# Designing a minibinder against a Thermococcaceae nucleotidyltransferase domain

The surface to picture is a helix lying beside a strand. The helix offers greasy and aromatic side chains, with positive charge among them. The strand brings more greasy surface and some negative charge. Our binder, a minibinder of 80 residues, covered both. The target is a nucleotidyltransferase domain-containing protein from Thermococcaceae.

Target sequence: MQTKTWTLRIAEVIKQHYPDAKIIFFGSRIRGNYLKDSDYDIIVISKAFKGEHFTKRATEVLRTLWNAGVVGDFEVLCYTPEEFERKKKSLGIVKEALREGIVV

Starting binder sequence: MKEILEEYKENGFHVMRSKDEGFINIVPKKPDGLSIELSETEDGDYEVYLNASNEPVATLTEDKLIDALKIILKAHKLLQ

A model of the two together, with the target as the first chain:
């Protein structure tokens, strides 16, 4: 319950800065229903990331969340839609996100 | 590397490591403050970015990076 409330808030804040974003929440926190001091595994998909280095993208999303008072330890991966489509074909974290994630 | 990254976490930084993408982000949880971004090269060195810069400020071996991170953290603690 609290996890779903936090995901809606996190997505709201991100979409204020990245209006076209699709956000996928996944990982053990989603499966395990951890309710406090939990890390969230998040994929953010936006055209706005085109031309930005991966390290810059993640830092900007984290700062956007912190600046809005959204406190938490987030593990964030940021892709353009094209990059995400390519990653969907790979094994690993993206395949896990598609299998078990919550799209917001 | 693991020990110094844990020390950053204890001092108000979120540390995020992506093994698939080969980067590490060390980001202060406060709105101000210096972030440090690291991108692993093919040779096992690290390109260092500061405050989400577009270009790296240095490329360092792991040992020299650890020394730099210790100095940066010490400066951070003194400025608090």
């Amino acid at each position: 319950m609290q996890t779903k409330t936090w995901t809606l808030r996190i997505a709201e804040v991100i979409k204020q800065h990245y209006p076209d974003a699709k956000i996928i929440f996944f990982g053990s926190r989603i499966r395990g229903n951890y309710l406090k001091d939990s890390d969230y595994d998040i994929i953010v998909i936006s055209k706005a990331f085109k031309g930005e280095h991966f390290t810059k993208r993640a830092t900007e999303v984290l700062r956007t969340l912190w600046n809005a008072g959204v406190v938490g330890d987030f593990e964030v991966l940021c892709y353009t839609p094209e990059e995400f489509e390519r990653k969907k074909k790979s094994l690993g974290i993206v395949k896990e996100a598609l299998r078990e994630g919550i799209v917001v | 590397m693991k020990e110094i990254l844990e020390e950053y976490k204890e001092n108000g930084f979120h540390v995020m490591r992506s093994k698939d993408e080969g980067f590490i982000n060390i980001v202060p949880k406060k709105p101000d403050g210096l972030s440090i971004e690291l991108s692993e090269t093919e040779d096992g060195d690290y390109e260092v970015y500061l405050n989400a810069s577009n270009e790296p400020v240095a490329t360092l071996t792991e040992d020299k990076l650890i020394d730099a991170l210790k100095i940066i953290l010490k400066a951070h603690k003194l400025l608090q």

On the target's helix, the binder met F54, T55, K56, T59, L62, R63 and W66. On the strand it met D73, F74, E75, V76 and Y79, and K87 lay on a helix nearby. Two binder strands did much of the work: H14 and M16 on the first, F23, N25 and V27 on the second. Binder E21 also paired with target K87, and binder K29 with target D73.

Everything here was computed: a structure prediction model supplied the poses, its score for the interface decided each outcome, and nothing was measured in an assay. Each step was compared with the working design, meaning the best so far. Try guessing each outcome before you hear it.

## A52S/E55I

The first step made two replacements in a binder loop. A52 packed against target K56 and T59, while E55 had no lasting contact with the target.

Our annotation for A52S/E55I was affinity-neutral, as predicted, and the working design stayed as it was. S52 kept its packing and gained a hydrogen bond to target E60, but neighboring N54 lost its bond to target K56. That gain and loss may have roughly cancelled. I55 still touched nothing.

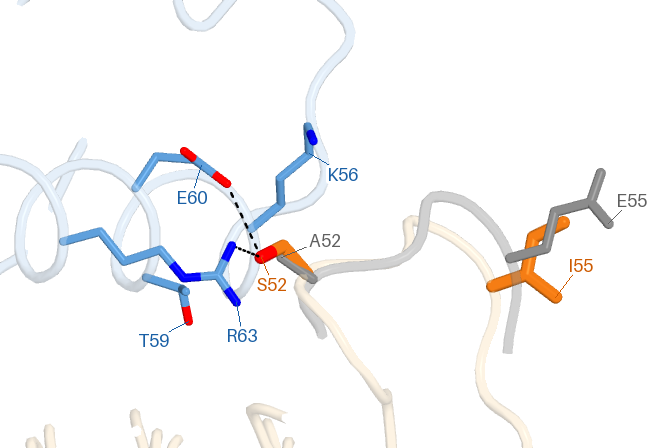
Close-up of A52S/E55I, with the old side chains gray, the new ones orange, and target residues K56, T59, E60 and R63 blue. Throughout, dashed lines are the polar contacts of just the one model drawn; some don't hold up in repeat predictions, and the text doesn't count them.

## H76E

H76 sat on the binder's second helix, with no lasting contact with the target. This replacement exchanged it for an acid.

The H76E variant was predicted to bind about as well as the working design, which was kept. E76 made no lasting contact either, so the interface probably never felt the change.

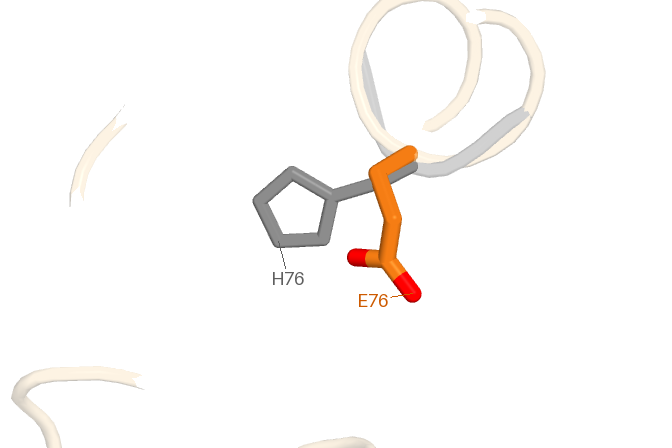
Close-up of H76E, with no target residue close enough to be drawn.

## S35R

S35, on the binder's third strand, made a hydrogen bond to target R63. The replacement put a long, positively charged side chain there.

Once S35R was introduced, the predicted interaction with the target weakened greatly, and the replacement was dropped. The model gave no placement of R35 that we could trust. Arginine is far bulkier than serine, and the spot may simply have lacked room.

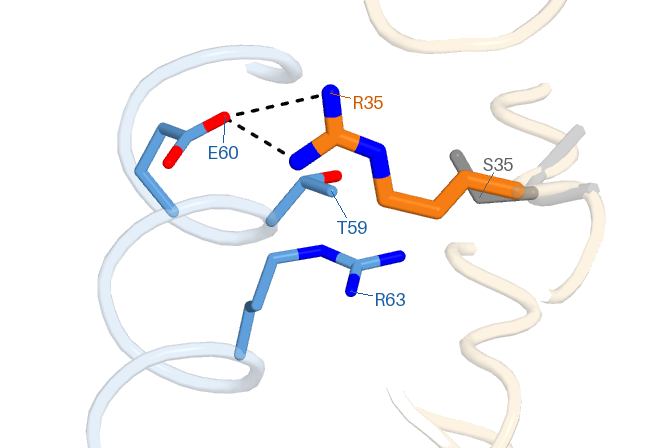
Close-up of S35R, with target residues T59, E60 and R63.

## H14K

H14, on the binder's first strand, packed against target L62, W66, D73 and F74. It also made hydrogen bonds to D73 and to the backbone of F74. Lysine took its place.

The H14K variant, modelled in complex with the target, was seemingly a weaker binder, and we did not keep it. The pose around K14 was uncertain. Lysine could still offer a positive charge to D73, but it has no aromatic ring to set against W66 and F74, which may be what was missed.

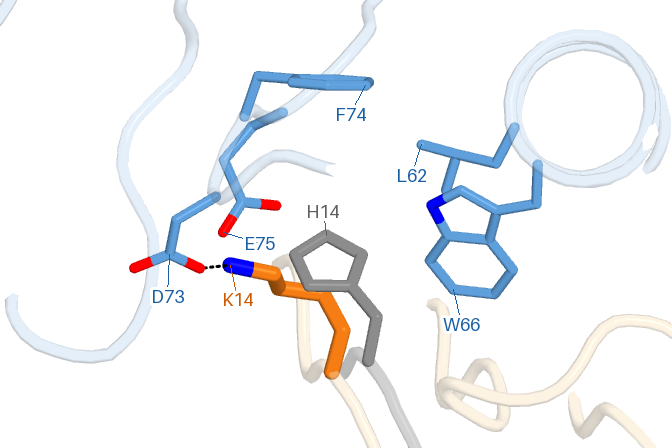
Close-up of H14K, with target residues L62, W66, D73, F74 and E75.

## E37N/Y49E

This step changed two neighboring strands of the binder. E37, on strand three, packed against target T55 and T59 and made a hydrogen bond to T59. Y49, on strand four, packed against target H53.

As a variant of the working design, E37N/Y49E was predicted to be a much weaker binder, and neither replacement went forward. Neither new side chain was placed reliably. A shorter side chain at 37 and a lost aromatic ring at 49 could each have hurt, and the pair cannot tell us which mattered.

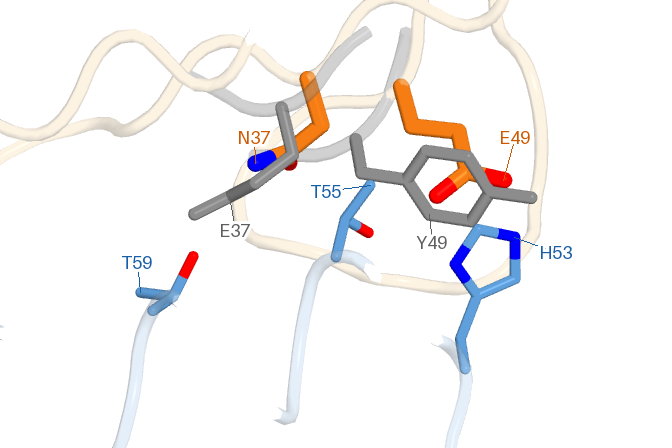
Close-up of E37N/Y49E, with target residues H53, T55 and T59.

## S35D

Back to position 35, where the working design still had the serine bonded to target R63. This time the newcomer was an acid, opposite in charge to that arginine.

We annotated S35D as strongly affinity-reducing, by prediction, and the serine stayed. Again the model offered no dependable pose. Opposite charge evidently did not rescue the position in the model. Aspartate is also larger than serine, so tight space remains a plausible explanation.

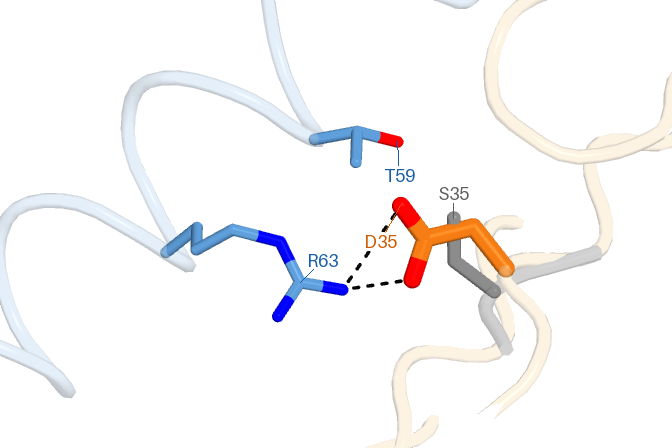
Close-up of S35D, with target residues T59 and R63.

## V27E/K29A

V27, on the binder's second strand, packed against target T59 and L62. K29, in the loop just after it, lay against target W66 and formed a salt bridge with D73. Both were replaced at once.

The V27E/K29A variant was predicted to bind far less avidly than the working design, so both original residues remained. The new side chains had no trustworthy placement. The step put a charge where a greasy side chain had met L62, and it removed the positive partner of D73. Either could be to blame, and this step does not separate them.

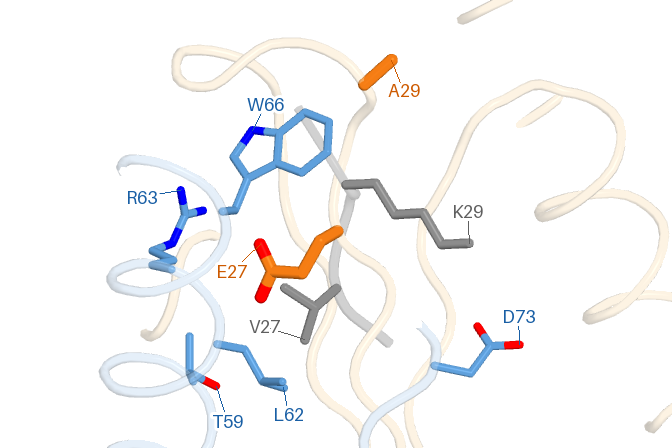
Close-up of V27E/K29A, with target residues T59, L62, R63, W66 and D73.

## S35Q

Position 35 came up once more, with S35 still bonded to target R63. Glutamine is polar and uncharged, but longer.

Once S35Q was introduced, the predicted interaction weakened greatly, and serine held its place. Q35 had no reliable pose. Positive, negative and neutral side chains had now all fared badly here, and what they shared was being larger than serine.

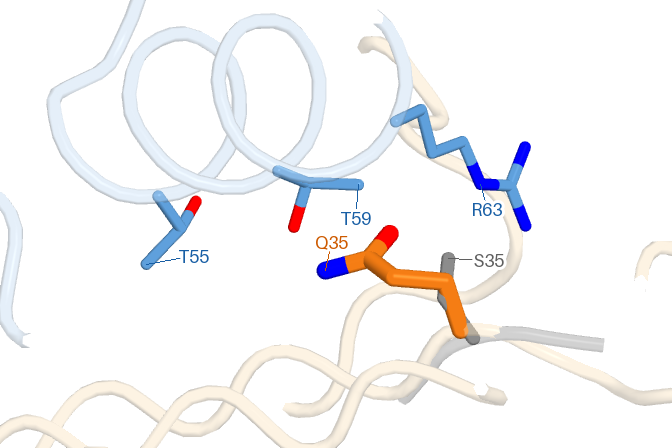
Close-up of S35Q, laid onto the earlier design's pose, with target residues T55, T59 and R63.

## N54H

N54 sat in a binder loop and made a hydrogen bond to target K56. Histidine replaced it.

The N54H variant, modelled in complex with the target, was seemingly a weaker binder, and it was set aside. H54 kept no lasting contact. The lost bond may have contributed, but the A52S/E55I step lost it too without a predicted penalty, so the contacts do not fully explain this one.

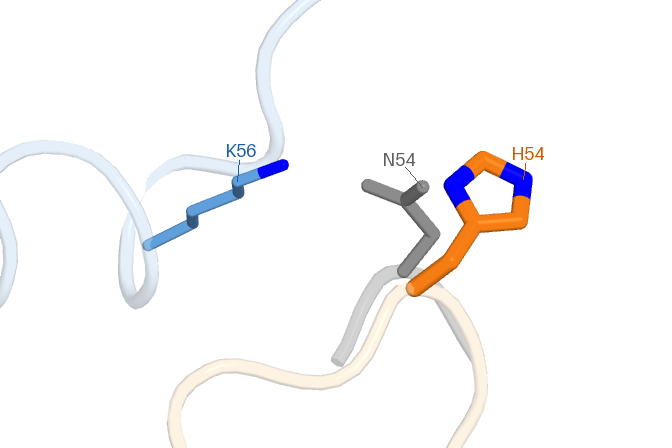
Close-up of N54H, with target residue K56.

## R17N

R17, on the binder's first strand, only grazed target E75. The replacement was shorter and carried no charge.

As a variant of the working design, R17N was predicted to be an equally effective binder, and the working design was left alone. N17 did not reach the target. The arginine side chain had probably been contributing little.

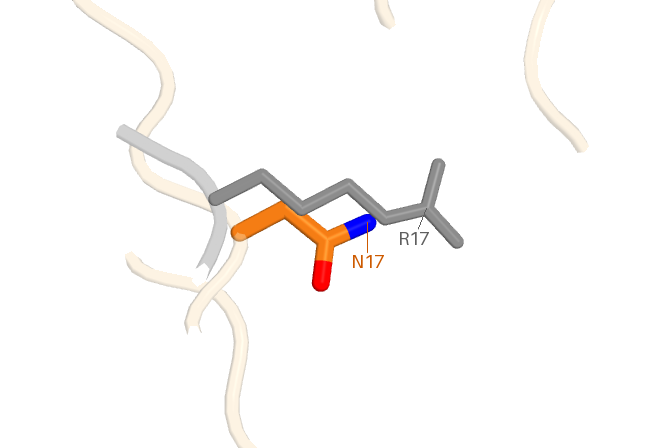
Close-up of R17N, with no target residue close enough to be drawn.

## K29R/A52V

Here two loop positions changed together. K29 packed against target W66 and paired with D73, while A52 packed against target K56 and T59.

K29R/A52V was annotated as affinity-enhancing, again a prediction, and both replacements were carried into the working design. R29 and V52 repeated the contacts of their predecessors, and binder M16 additionally packed against target A58. Arginine kept the positive charge facing D73 and brought a larger flat group to W66, which may have helped. The step itself does not say which replacement earned the gain.

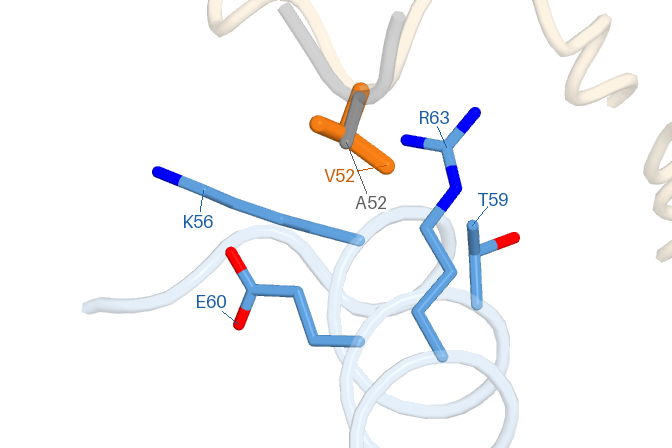
Close-up of A52V from the K29R/A52V step, with target residues K56, T59, E60 and R63.

## D20I

D20, in a binder loop, came only loosely near target K87, G92 and I93. A greasy side chain replaced the acid.

The D20I variant was predicted to bind less avidly than the working design, and D20 was retained. I20 did find target L91 to pack against. Losing a negative charge near K87 may have cost more than that contact returned.

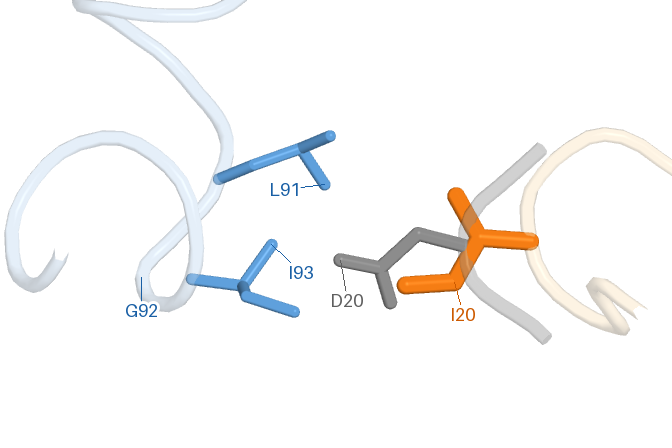
Close-up of D20I, with target residues L91, G92 and I93.

## P28D

P28 ended the binder's second strand and brushed lightly against target R63 and W66. Aspartate took its place.

Once P28D was introduced, the predicted interaction strengthened, and D28 joined the working design. The backbone of D28 now made a hydrogen bond to target R63, as did the backbones of K30 and L34. A negative charge close to R63 may have favored this arrangement, although no contact from the D28 side chain itself was seen.

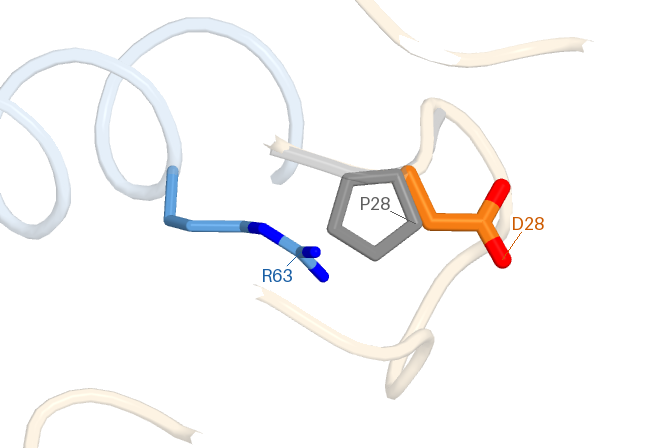
Close-up of P28D, with target residue R63.

## M16K

In the working design, M16 on the binder's first strand packed against target A58, L62, F74, E75 and V76. Lysine replaced it.

The M16K variant, modelled in complex with the target, was seemingly a far weaker binder, and methionine stayed. K16 gained a salt bridge with target D39 and still packed against E75. H14 also picked up a hydrogen bond to D73. But V27 lost its packing on L62 and R63, and K30 lost its backbone bond to R63. A charged side chain was probably a poor substitute on so greasy a patch.

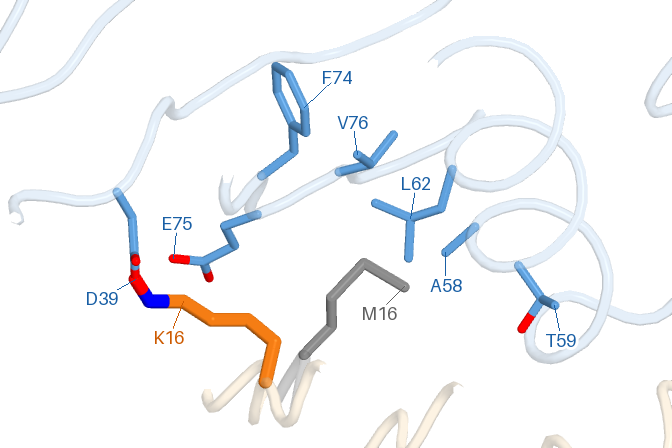
Close-up of M16K, with target residues D39, A58, T59, L62, F74, E75 and V76.

## V52A

V52, which had arrived alongside K29R, packed against target K56, T59 and E60. This replacement returned the loop position to the alanine of the starting design.

As a variant of the working design, V52A was predicted to be a stronger binder, and it was carried forward. The backbone of A52 made a hydrogen bond to target K56. Nearby, N54 exchanged its bond to K56 for one to the backbone of H53 while packing on K56, and D20 packed against I93. The smaller side chain may have let the loop settle closer.

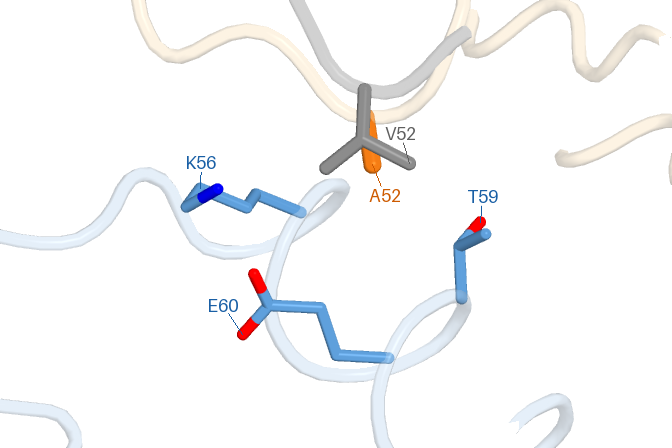
Close-up of V52A, with target residues K56, T59 and E60.

## V15N

V15, on the binder's first strand, had only a marginal contact with target E75. A polar side chain replaced it.

V15N was annotated as affinity-reducing, by prediction, and V15 was kept. N15 touched E75 as lightly as before. The differences lay elsewhere: V27 no longer packed on T59, A52 lost its backbone bond to K56, and N54 returned to bonding K56. The direct contacts at 15 do not explain the result, though a polar side chain may have unsettled the strand.

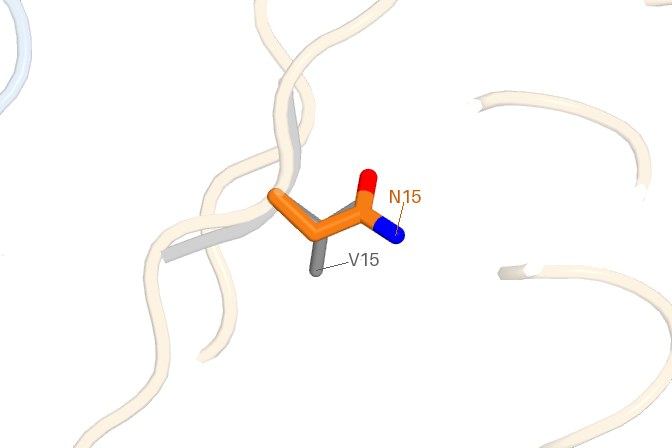
Close-up of V15N, with no target residue close enough to be drawn.

## The best design

The best design was the one that emerged from V52A. It differed from the starting binder only by P28D and K29R, and it was predicted to be far stronger.

Final binder sequence: MKEILEEYKENGFHVMRSKDEGFINIVDRKPDGLSIELSETEDGDYEVYLNASNEPVATLTEDKLIDALKIILKAHKLLQ

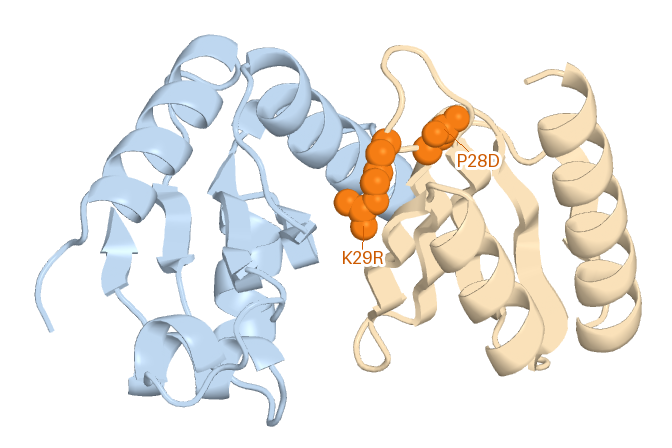
The whole final complex, with the target pale blue, the binder pale orange, and the side chains that differ from the start shown as orange spheres.

## What this target wants from a binder

The predictions favor a greasy center with matched charges around it. At position 16, they favor a long, uncharged side chain against target L62, F74 and V76; lysine did badly even with a new salt bridge. At 14, histidine suits the mix of W66, F74 and D73 better than lysine. Valine at 27 fits beside T59 and L62, though its only test was shared with K29A.

At 29, a positive side chain can meet both W66 and D73. Arginine looks better than lysine, since the gain survived the return of alanine at 52, but K29R was never tried alone. Aspartate is favored over proline at 28, near R63, and over isoleucine at 20, near K87 and I93.

Position 35 calls for something as small as serine: arginine, aspartate and glutamine all failed in the model. Small is also a sound choice at 52, where alanine outdid valine and serine looked tolerable. Asparagine is preferred to histidine at 54, and valine to asparagine at 15. E37 and Y49 are best kept until they are tested apart. E21, F23 and N25 were never varied, but their contacts with K87, F54 and T55 held from start to finish, which argues for leaving them alone.

Positions 17 and 76 appear more forgiving. What to avoid, then, is charge on the greasy center, bulk at 35, and trusting one new contact to pay for several lost ones.